The target is a DnaA N-terminal domain-containing protein from an unclassified Methylobacterium, possibly just one domain of it. Its site is mostly helical, with aromatic Trp, Phe and Tyr side chains alongside polar and charged ones.

Target sequence: MHVDESVSGGGGSGGGNGSTEAAAAWGRVKRRLRAELGEDVFASWFARLELDCVVGGTARLTVPTRFLKSWIESHYLDRVLNTFKAEVEEIGRIEVGVRGTTAPVRPTRSRRHASLTLS

The starting binder, 65 residues long, meets the site with its first and third helices: SNALPSARFIRELVDYASEVASEEGGVSERRIRRIVEQAARENPYDELRAANRAFRRVMRVARQQ

Computed backbone of the complex, before any changes:
């Protein structure tokens, strides 16, 4: 009995844009972290953490300072990984880098919190 | 770590908190340093707790202006 129905669905391929899907999921990841850690802890360490990209099961996150990179790596890396996996199962690794003065893409959700990341 | 928060840890946390607070409305670096140092004294063997308490206080002050 073989029940493997390989359906070659030609319509929109489901995994064609993983980085966009991962970017959308990043908002949900931050919401989960805020709920688990509380508003104050989230505002301290995670509000400035941004997704740069997802490549090969690695989510590359960025922070504005080396202190925050070291802090997250030392205290929160496993929690971030597990929370990200809950939203994007293929994520198996988190890497944290230090940003320059601009983020590649940073949607501004609140008009009162105008982003300095224009460019 | 079993060590007390180091002077380097305190300085780096003050620098980071100052950058963040300047985005929220500003708090003098001297005031931030006092907050950080007090939290470190209150939590001499738990640098995560010290940092979280210090930062909560800094952000509260910054938003109250």
């Amino acid at each position: 009995m073989h029940v493997d129905e390989s359906v070659s669905g030609g319509g929109g391929s489901g995994g064609g844009n993983g980085s966009t899907e991962a970017a959308a999921a990043w908002g949900r990841v931050k919401r989960r972290l805020r709920a688990e850690l509380g508003e104050d802890v989230f505002a301290s360490w995670f509000a400035r953490l941004e997704l740069d990209c997802v490549v090969g099961g690695t989510a590359r996150l960025t922070v504005p300072t080396r202190f925050l990179k070291s802090w997250i790596e030392s205290h929160y890396l496993d929690r971030v990984l597990n929370t990200f996996k809950a939203e994007v199962e293929e994520i198996g690794r988190i890497e944290v880098g230090v940003r320059g003065t601009t983020a590649p893409v940073r949607p501004t959700r609140s008009r009162r919190h105008a982003s300095l990341t224009l460019s | 770590s079993n060590a007390l928060p180091s002077a380097r840890f305190i300085r780096e946390l003050v620098d980071y908190a100052s950058e963040v607070a300047s985005e929220e409305g500003g708090v003098s670096e001297r005031r931030i340093r006092r907050i950080v140092e007090q939290a470190a004294r209150e939590n001499p063997y738990d640098e995560l707790r010290a940092a979280n308490r210090a930062f909560r206080r800094v952000m509260r002050v910054a938003r109250q202006q």

All structures and binding outcomes here are computed, not measured. The starting binder is the first working design.

## Proline at 16

Is Y16P predicted to improve or worsen binding? Worsen it. In the binder's first helix, Tyr16 hydrogen-bonds to the backbone of target Ser44 and packs against target Trp45, Phe67 and Leu68. The mutant has no reliable pose, perhaps because proline removes the ring and disrupts the helix.

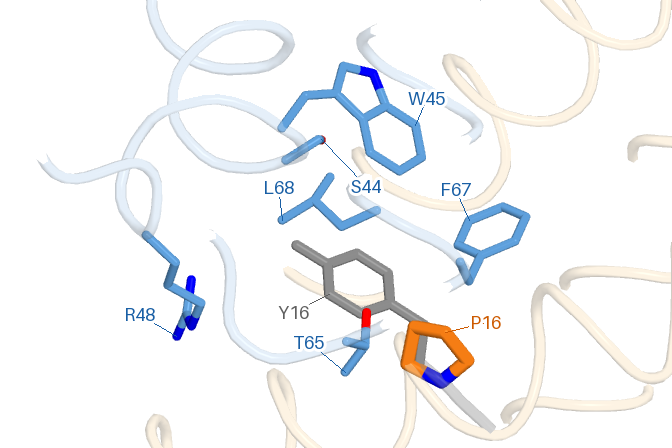
Y16P on the earlier pose near target Ser44, Trp45 and Phe67, with the old side chain gray, the new orange and the target blue. In every panel, a dashed line is a polar contact in that particular model; the text follows the consensus of the predictions, so the two can differ.

## Positions 12 and 55

Is E12I+F55N likely to hurt the interaction? Yes, it is predicted to hurt badly. Binder Glu12 rests on target Phe67, and third-helix Phe55 covers target Ser44 and Trp45. The mutant cannot be placed with confidence. Losing an aromatic cover is a plausible cause, though neither change is isolated.

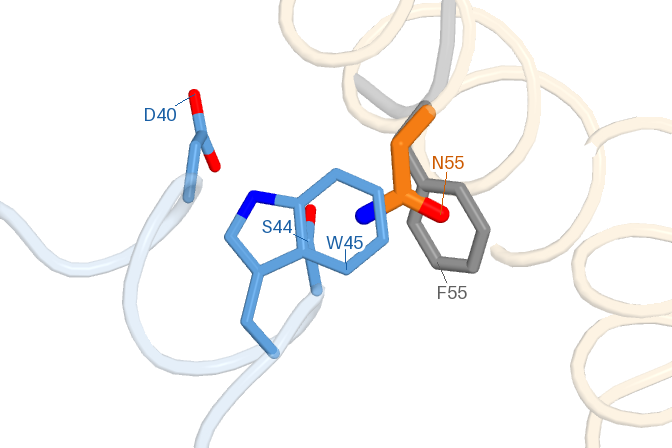
F55N on the earlier pose, near target Ser44 and Trp45.

## Valine at 47

Does E47V weaken or strengthen the modelled association? It strengthens it, and the mutant becomes the working design. This third-helix position touches target Trp71 both before and after. A nonpolar neighbor may suit that ring, but the contacts alone do not explain the gain.

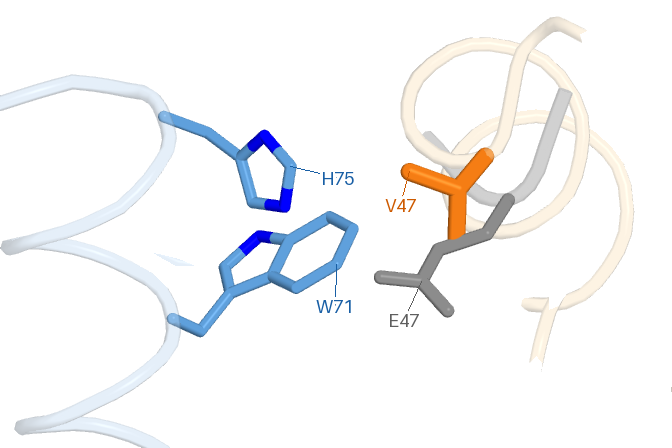
E47V beside target Trp71 and His75.

## Positions 12 and 13

What is the best estimate for E12K+L13M? Weaker predicted binding. Binder Glu12 and Leu13 both lie against target Phe67, and Leu13 also reaches target Trp45. With no dependable pose, the charge reversal cannot be separated from the more flexible methionine.

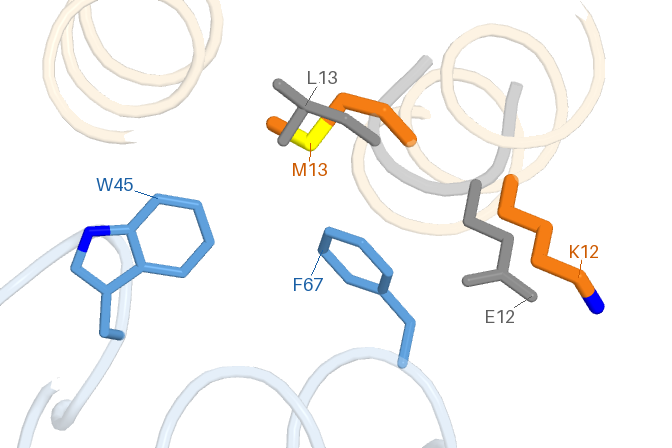
E12K+L13M near target Trp45 and Phe67.

## Tyrosine at 51

Could A51Y boost affinity? No, the prediction is reduced binding. In the binder's third helix, Ala51 nestles against target Trp45 and Trp71, whereas tyrosine keeps only Trp71. The larger ring seems to fit poorly in these surroundings.

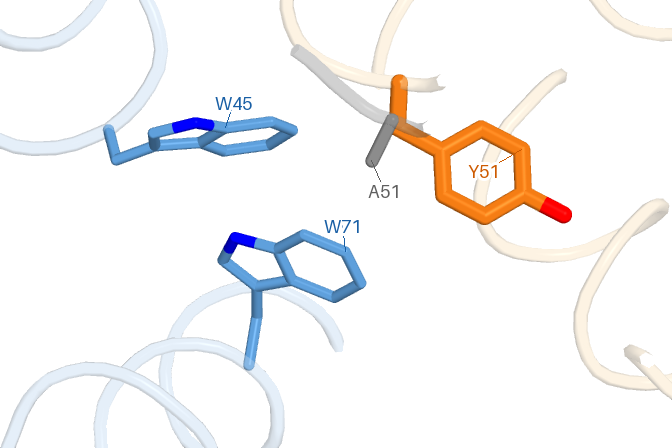
A51Y beside target Trp45 and Trp71.

## Positions 12 and 16

Does E12F+Y16F improve or worsen predicted binding? It worsens it greatly, leaving no trustworthy pose. Binder Glu12 and Tyr16 both touch target Phe67. Adding a ring at 12 may crowd that spot, while Phe16 lacks the hydroxyl for bonding to target Ser44.

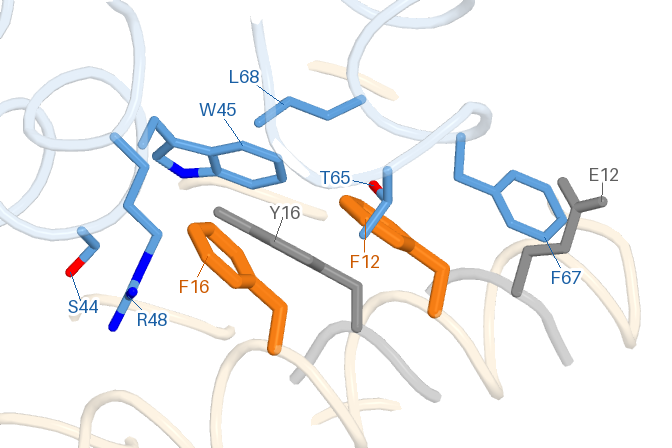
E12F+Y16F near target Ser44, Trp45 and Phe67.

## Positions 13 and 19

Is L13E+E19N likely to hurt? Yes, severely, according to the prediction. Binder Leu13 sits against target Trp45 and Phe67, and first-helix Glu19 forms a salt bridge with target Arg48 in the working design. No convincing pose emerges. A charge among rings and the loss of an ion pair could both contribute.

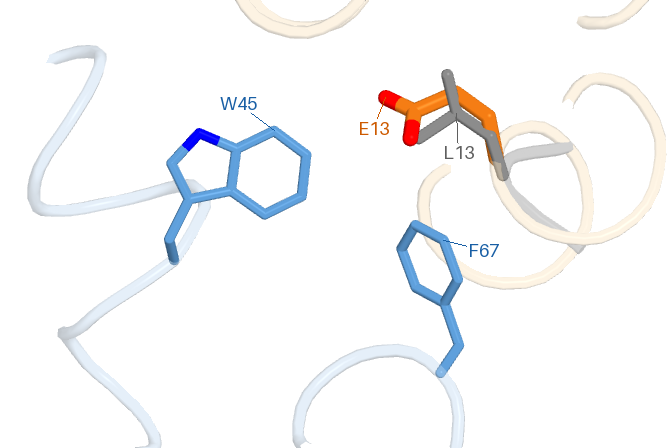
L13E on the earlier pose, near target Trp45 and Phe67.

## Positions 16 and 56

Does Y16F+R56A weaken or strengthen the computed association? It weakens it. Binder Phe16 keeps the tyrosine's packing and adds target Thr65, but loses the bond to target Ser44. Third-helix Ala56 gives up arginine's salt bridge with target Asp40. Binder Phe9 also slips off target Phe67, and binder Leu13 off target Trp45, so the cost may be shared.

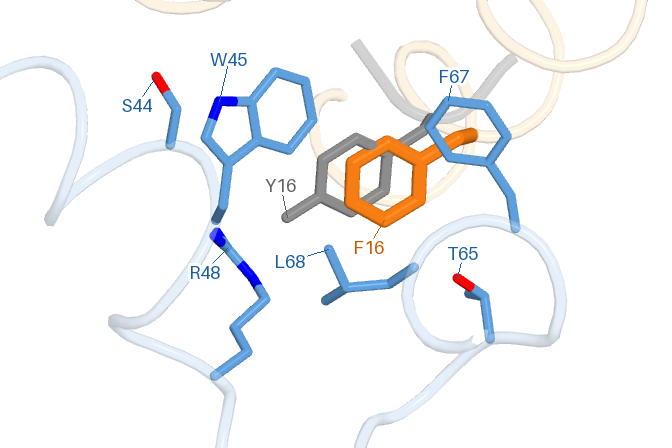
Y16F among target Ser44, Trp45, Thr65 and Phe67.

## Positions 16 and 51

Does Y16W+A51F strengthen, weaken or preserve binding? It weakens it sharply, by this estimate. Binder Tyr16 and Ala51 both contact target Trp45, and enlarging them together may overfill the space around it. Without a reliable pose, that remains an inference.

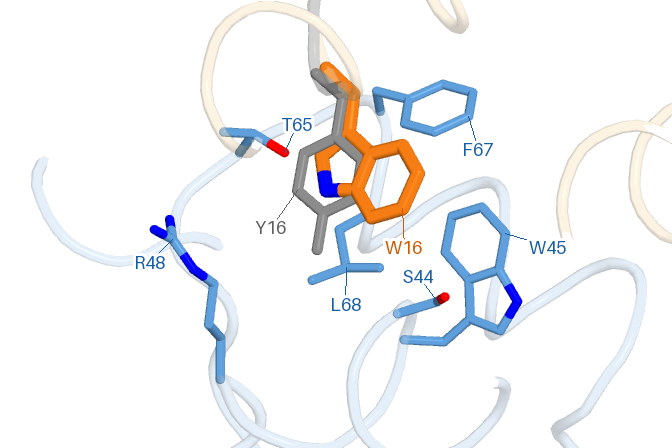
Y16W on the earlier pose, near target Ser44, Trp45 and Phe67.

## Positions 13 and 16

Could L13F+Y16F boost affinity? No, predicted binding stays about level, and the working design stands. Both new rings touch target Phe67 but not Trp45, and the bond to target Ser44 disappears. Binder Phe16 gains target Thr65 and binder Asn52 gains target Val41, while binder Leu48 leaves target Tyr76. Gains and losses may roughly cancel.

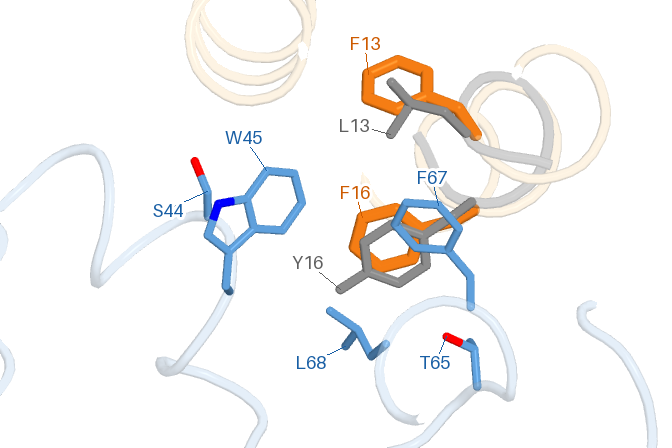
L13F+Y16F near target Trp45, Thr65 and Phe67, with the old binder laid onto the new pose.

## Valine at 12

Is E12V expected to improve or worsen binding? Worsen it. Valine still touches target Phe67, as glutamate does, but neighboring binder Leu13 loses target Trp45. Valine's branching, which suits helices poorly, may shift the local packing.

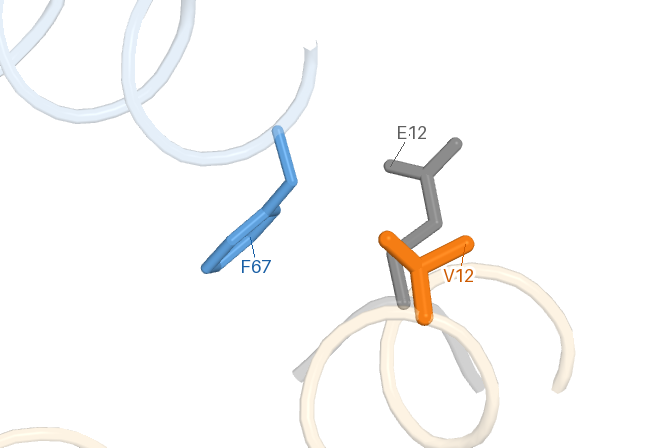
E12V beside target Phe67.

## Positions 13 and 55

Is L13Q+F55Y likely to hurt? Yes, the predicted loss is large, and the pose becomes uncertain. Binder Leu13 and Phe55 both offer nonpolar surface to target Trp45. Each change adds a polar group there, which may be costly to bury.

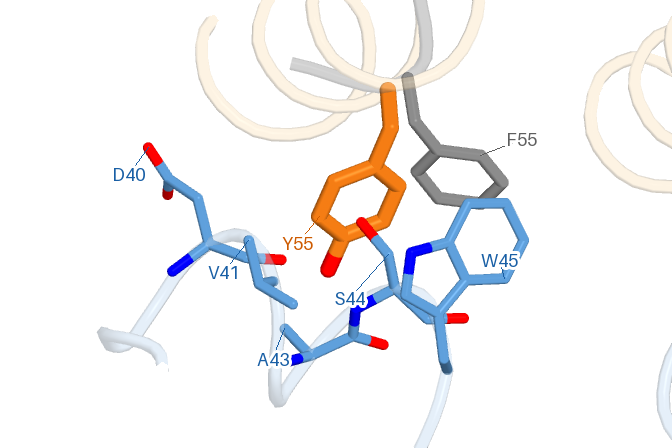
F55Y on the earlier pose, near target Ser44 and Trp45.

## Lysine at 13

Does L13K weaken or strengthen the modelled association? It weakens it greatly, and no credible pose remains. This lone change puts a charge where binder Leu13 meets target Trp45 and Phe67. Together with the mutants carrying glutamate or glutamine here, it suggests that the position needs a hydrophobic side chain.

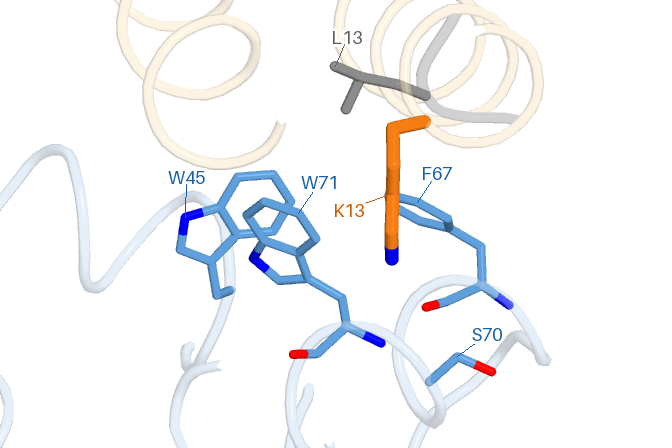
L13K on the earlier pose, near target Trp45 and Phe67.

## Positions 52 and 55

What is the best estimate for N52F+F55N? Much weaker predicted binding, with no settled pose. In the binder's third helix, Asn52 hydrogen-bonds to target Trp45 while Phe55 packs against it. Swapping them probably puts both the amide and the ring out of place.

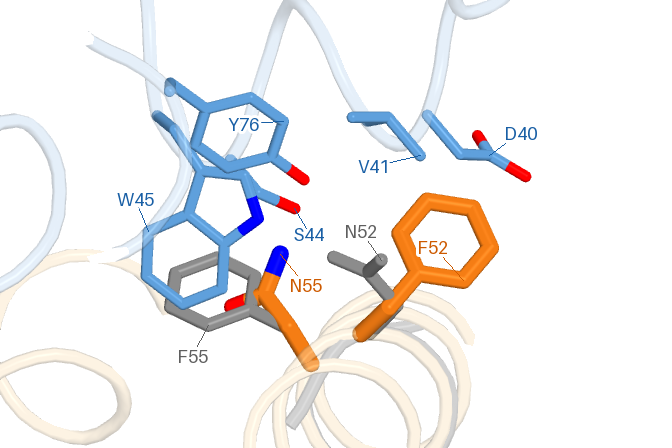
N52F+F55N on the earlier pose, near target Val41, Ser44 and Trp45.

## Positions 9 and 51

Could F9H+A51G boost affinity? No, binding is predicted to fall, and the pose is doubtful. The binder's first-helix Phe9 contacts target Phe67 and Trp71, and Ala51 contacts target Trp45 and Trp71. Histidine is more polar, and glycine removes a methyl and loosens helices, so either could be responsible.

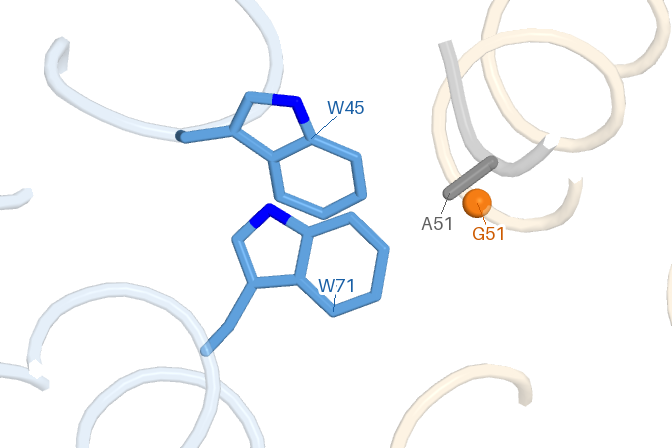
A51G near target Trp45 and Trp71.

## Positions 9 and 13

Does F9L+L13F improve or worsen predicted binding? It improves it, and both changes enter the working design. Binder Leu9 keeps target Phe67 and Trp71, Phe13 keeps target Trp45 and Phe67, and Asn52 gains target Val41. Moving the ring one helical turn may give a better hydrophobic fit, though neither change is tested alone.

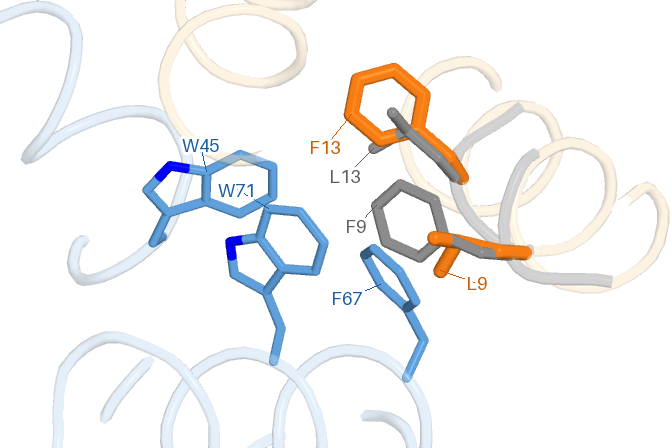
F9L+L13F against target Trp45, Phe67 and Trp71.

## Glutamine at 52

Is N52Q likely to hurt? No, it is predicted to help, and it joins the working design. Binder Asn52 hydrogen-bonds to target Trp45 and Tyr76. Glutamine instead bonds to target Ser44 and the backbone of Asp40, packing on Asp40 and still touching Val41. Binder Tyr16 gains target Thr65, while binder Arg56 stops packing on target Asp40. The longer amide seems better placed for this polar edge.

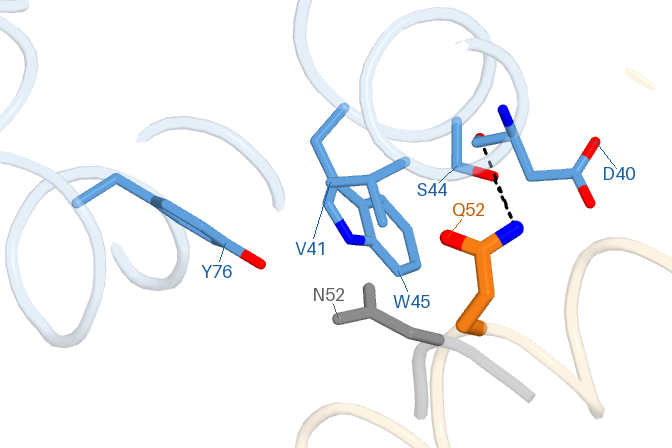
N52Q among target Asp40, Val41, Ser44, Trp45 and Tyr76.

## Positions 47 and 51

Does V47E+A51Y weaken or strengthen the computed association? It strengthens it, and both changes are kept. Restored binder Glu47 still touches target Trp71 and adds a hydrogen bond to target His75. Binder Tyr51 retains target Trp45 and Trp71 and reaches Phe67. New hydrogen bonds also link binder Glu12 to target Ser70, and binder Gln52 to target Trp45. Since A51Y alone fared worse earlier, its fit probably depends on the residues now at 9, 13, 47 or 52.

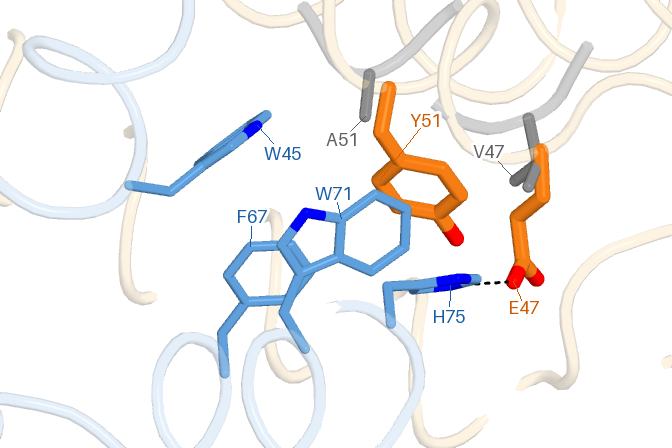
V47E+A51Y near target Trp45, Phe67, Trp71 and His75.

## What the target wants

The best design overall carries F9L+L13F+A51Y+N52Q. Its modelled interface is confident, and its predicted binding is far better than at the start.

Final sequence: SNALPSARLIREFVDYASEVASEEGGVSERRIRRIVEQAARENPYDELRAYQRAFRRVMRVARQQ

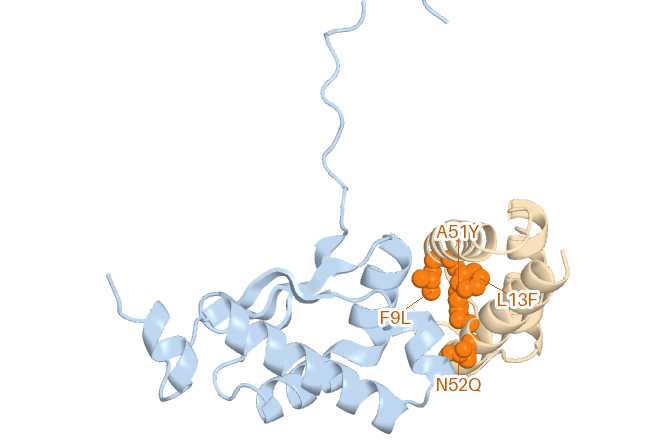
The final complex, with the target pale blue, the binder pale orange and side chains that differ from the start as orange spheres.

The predictions favor hydrophobic cover over target Trp45, Phe67 and Trp71, supplied by binder Leu9, Phe13, Leu48 and Phe55. Binder Tyr16 combines such packing with hydrogen bonds to target Ser44 and Arg48. Tyrosine at binder position 51 spans all three rings, but is favored only in the final surroundings.

Around this core, the predictions favor polar partners: binder Gln52 for target Asp40, Ser44 and Trp45, and binder Glu12 for target Ser70. Binder Glu23 pairs with target Arg48 in the final model, although that position is never varied. Binder position 47 can take valine or glutamate, depending on context.

The predictions argue against charge at binder position 13 and proline at 16. Every mutant that replaces binder Glu12 or Phe55 also fares worse, though most of them carry a second change that may share the blame.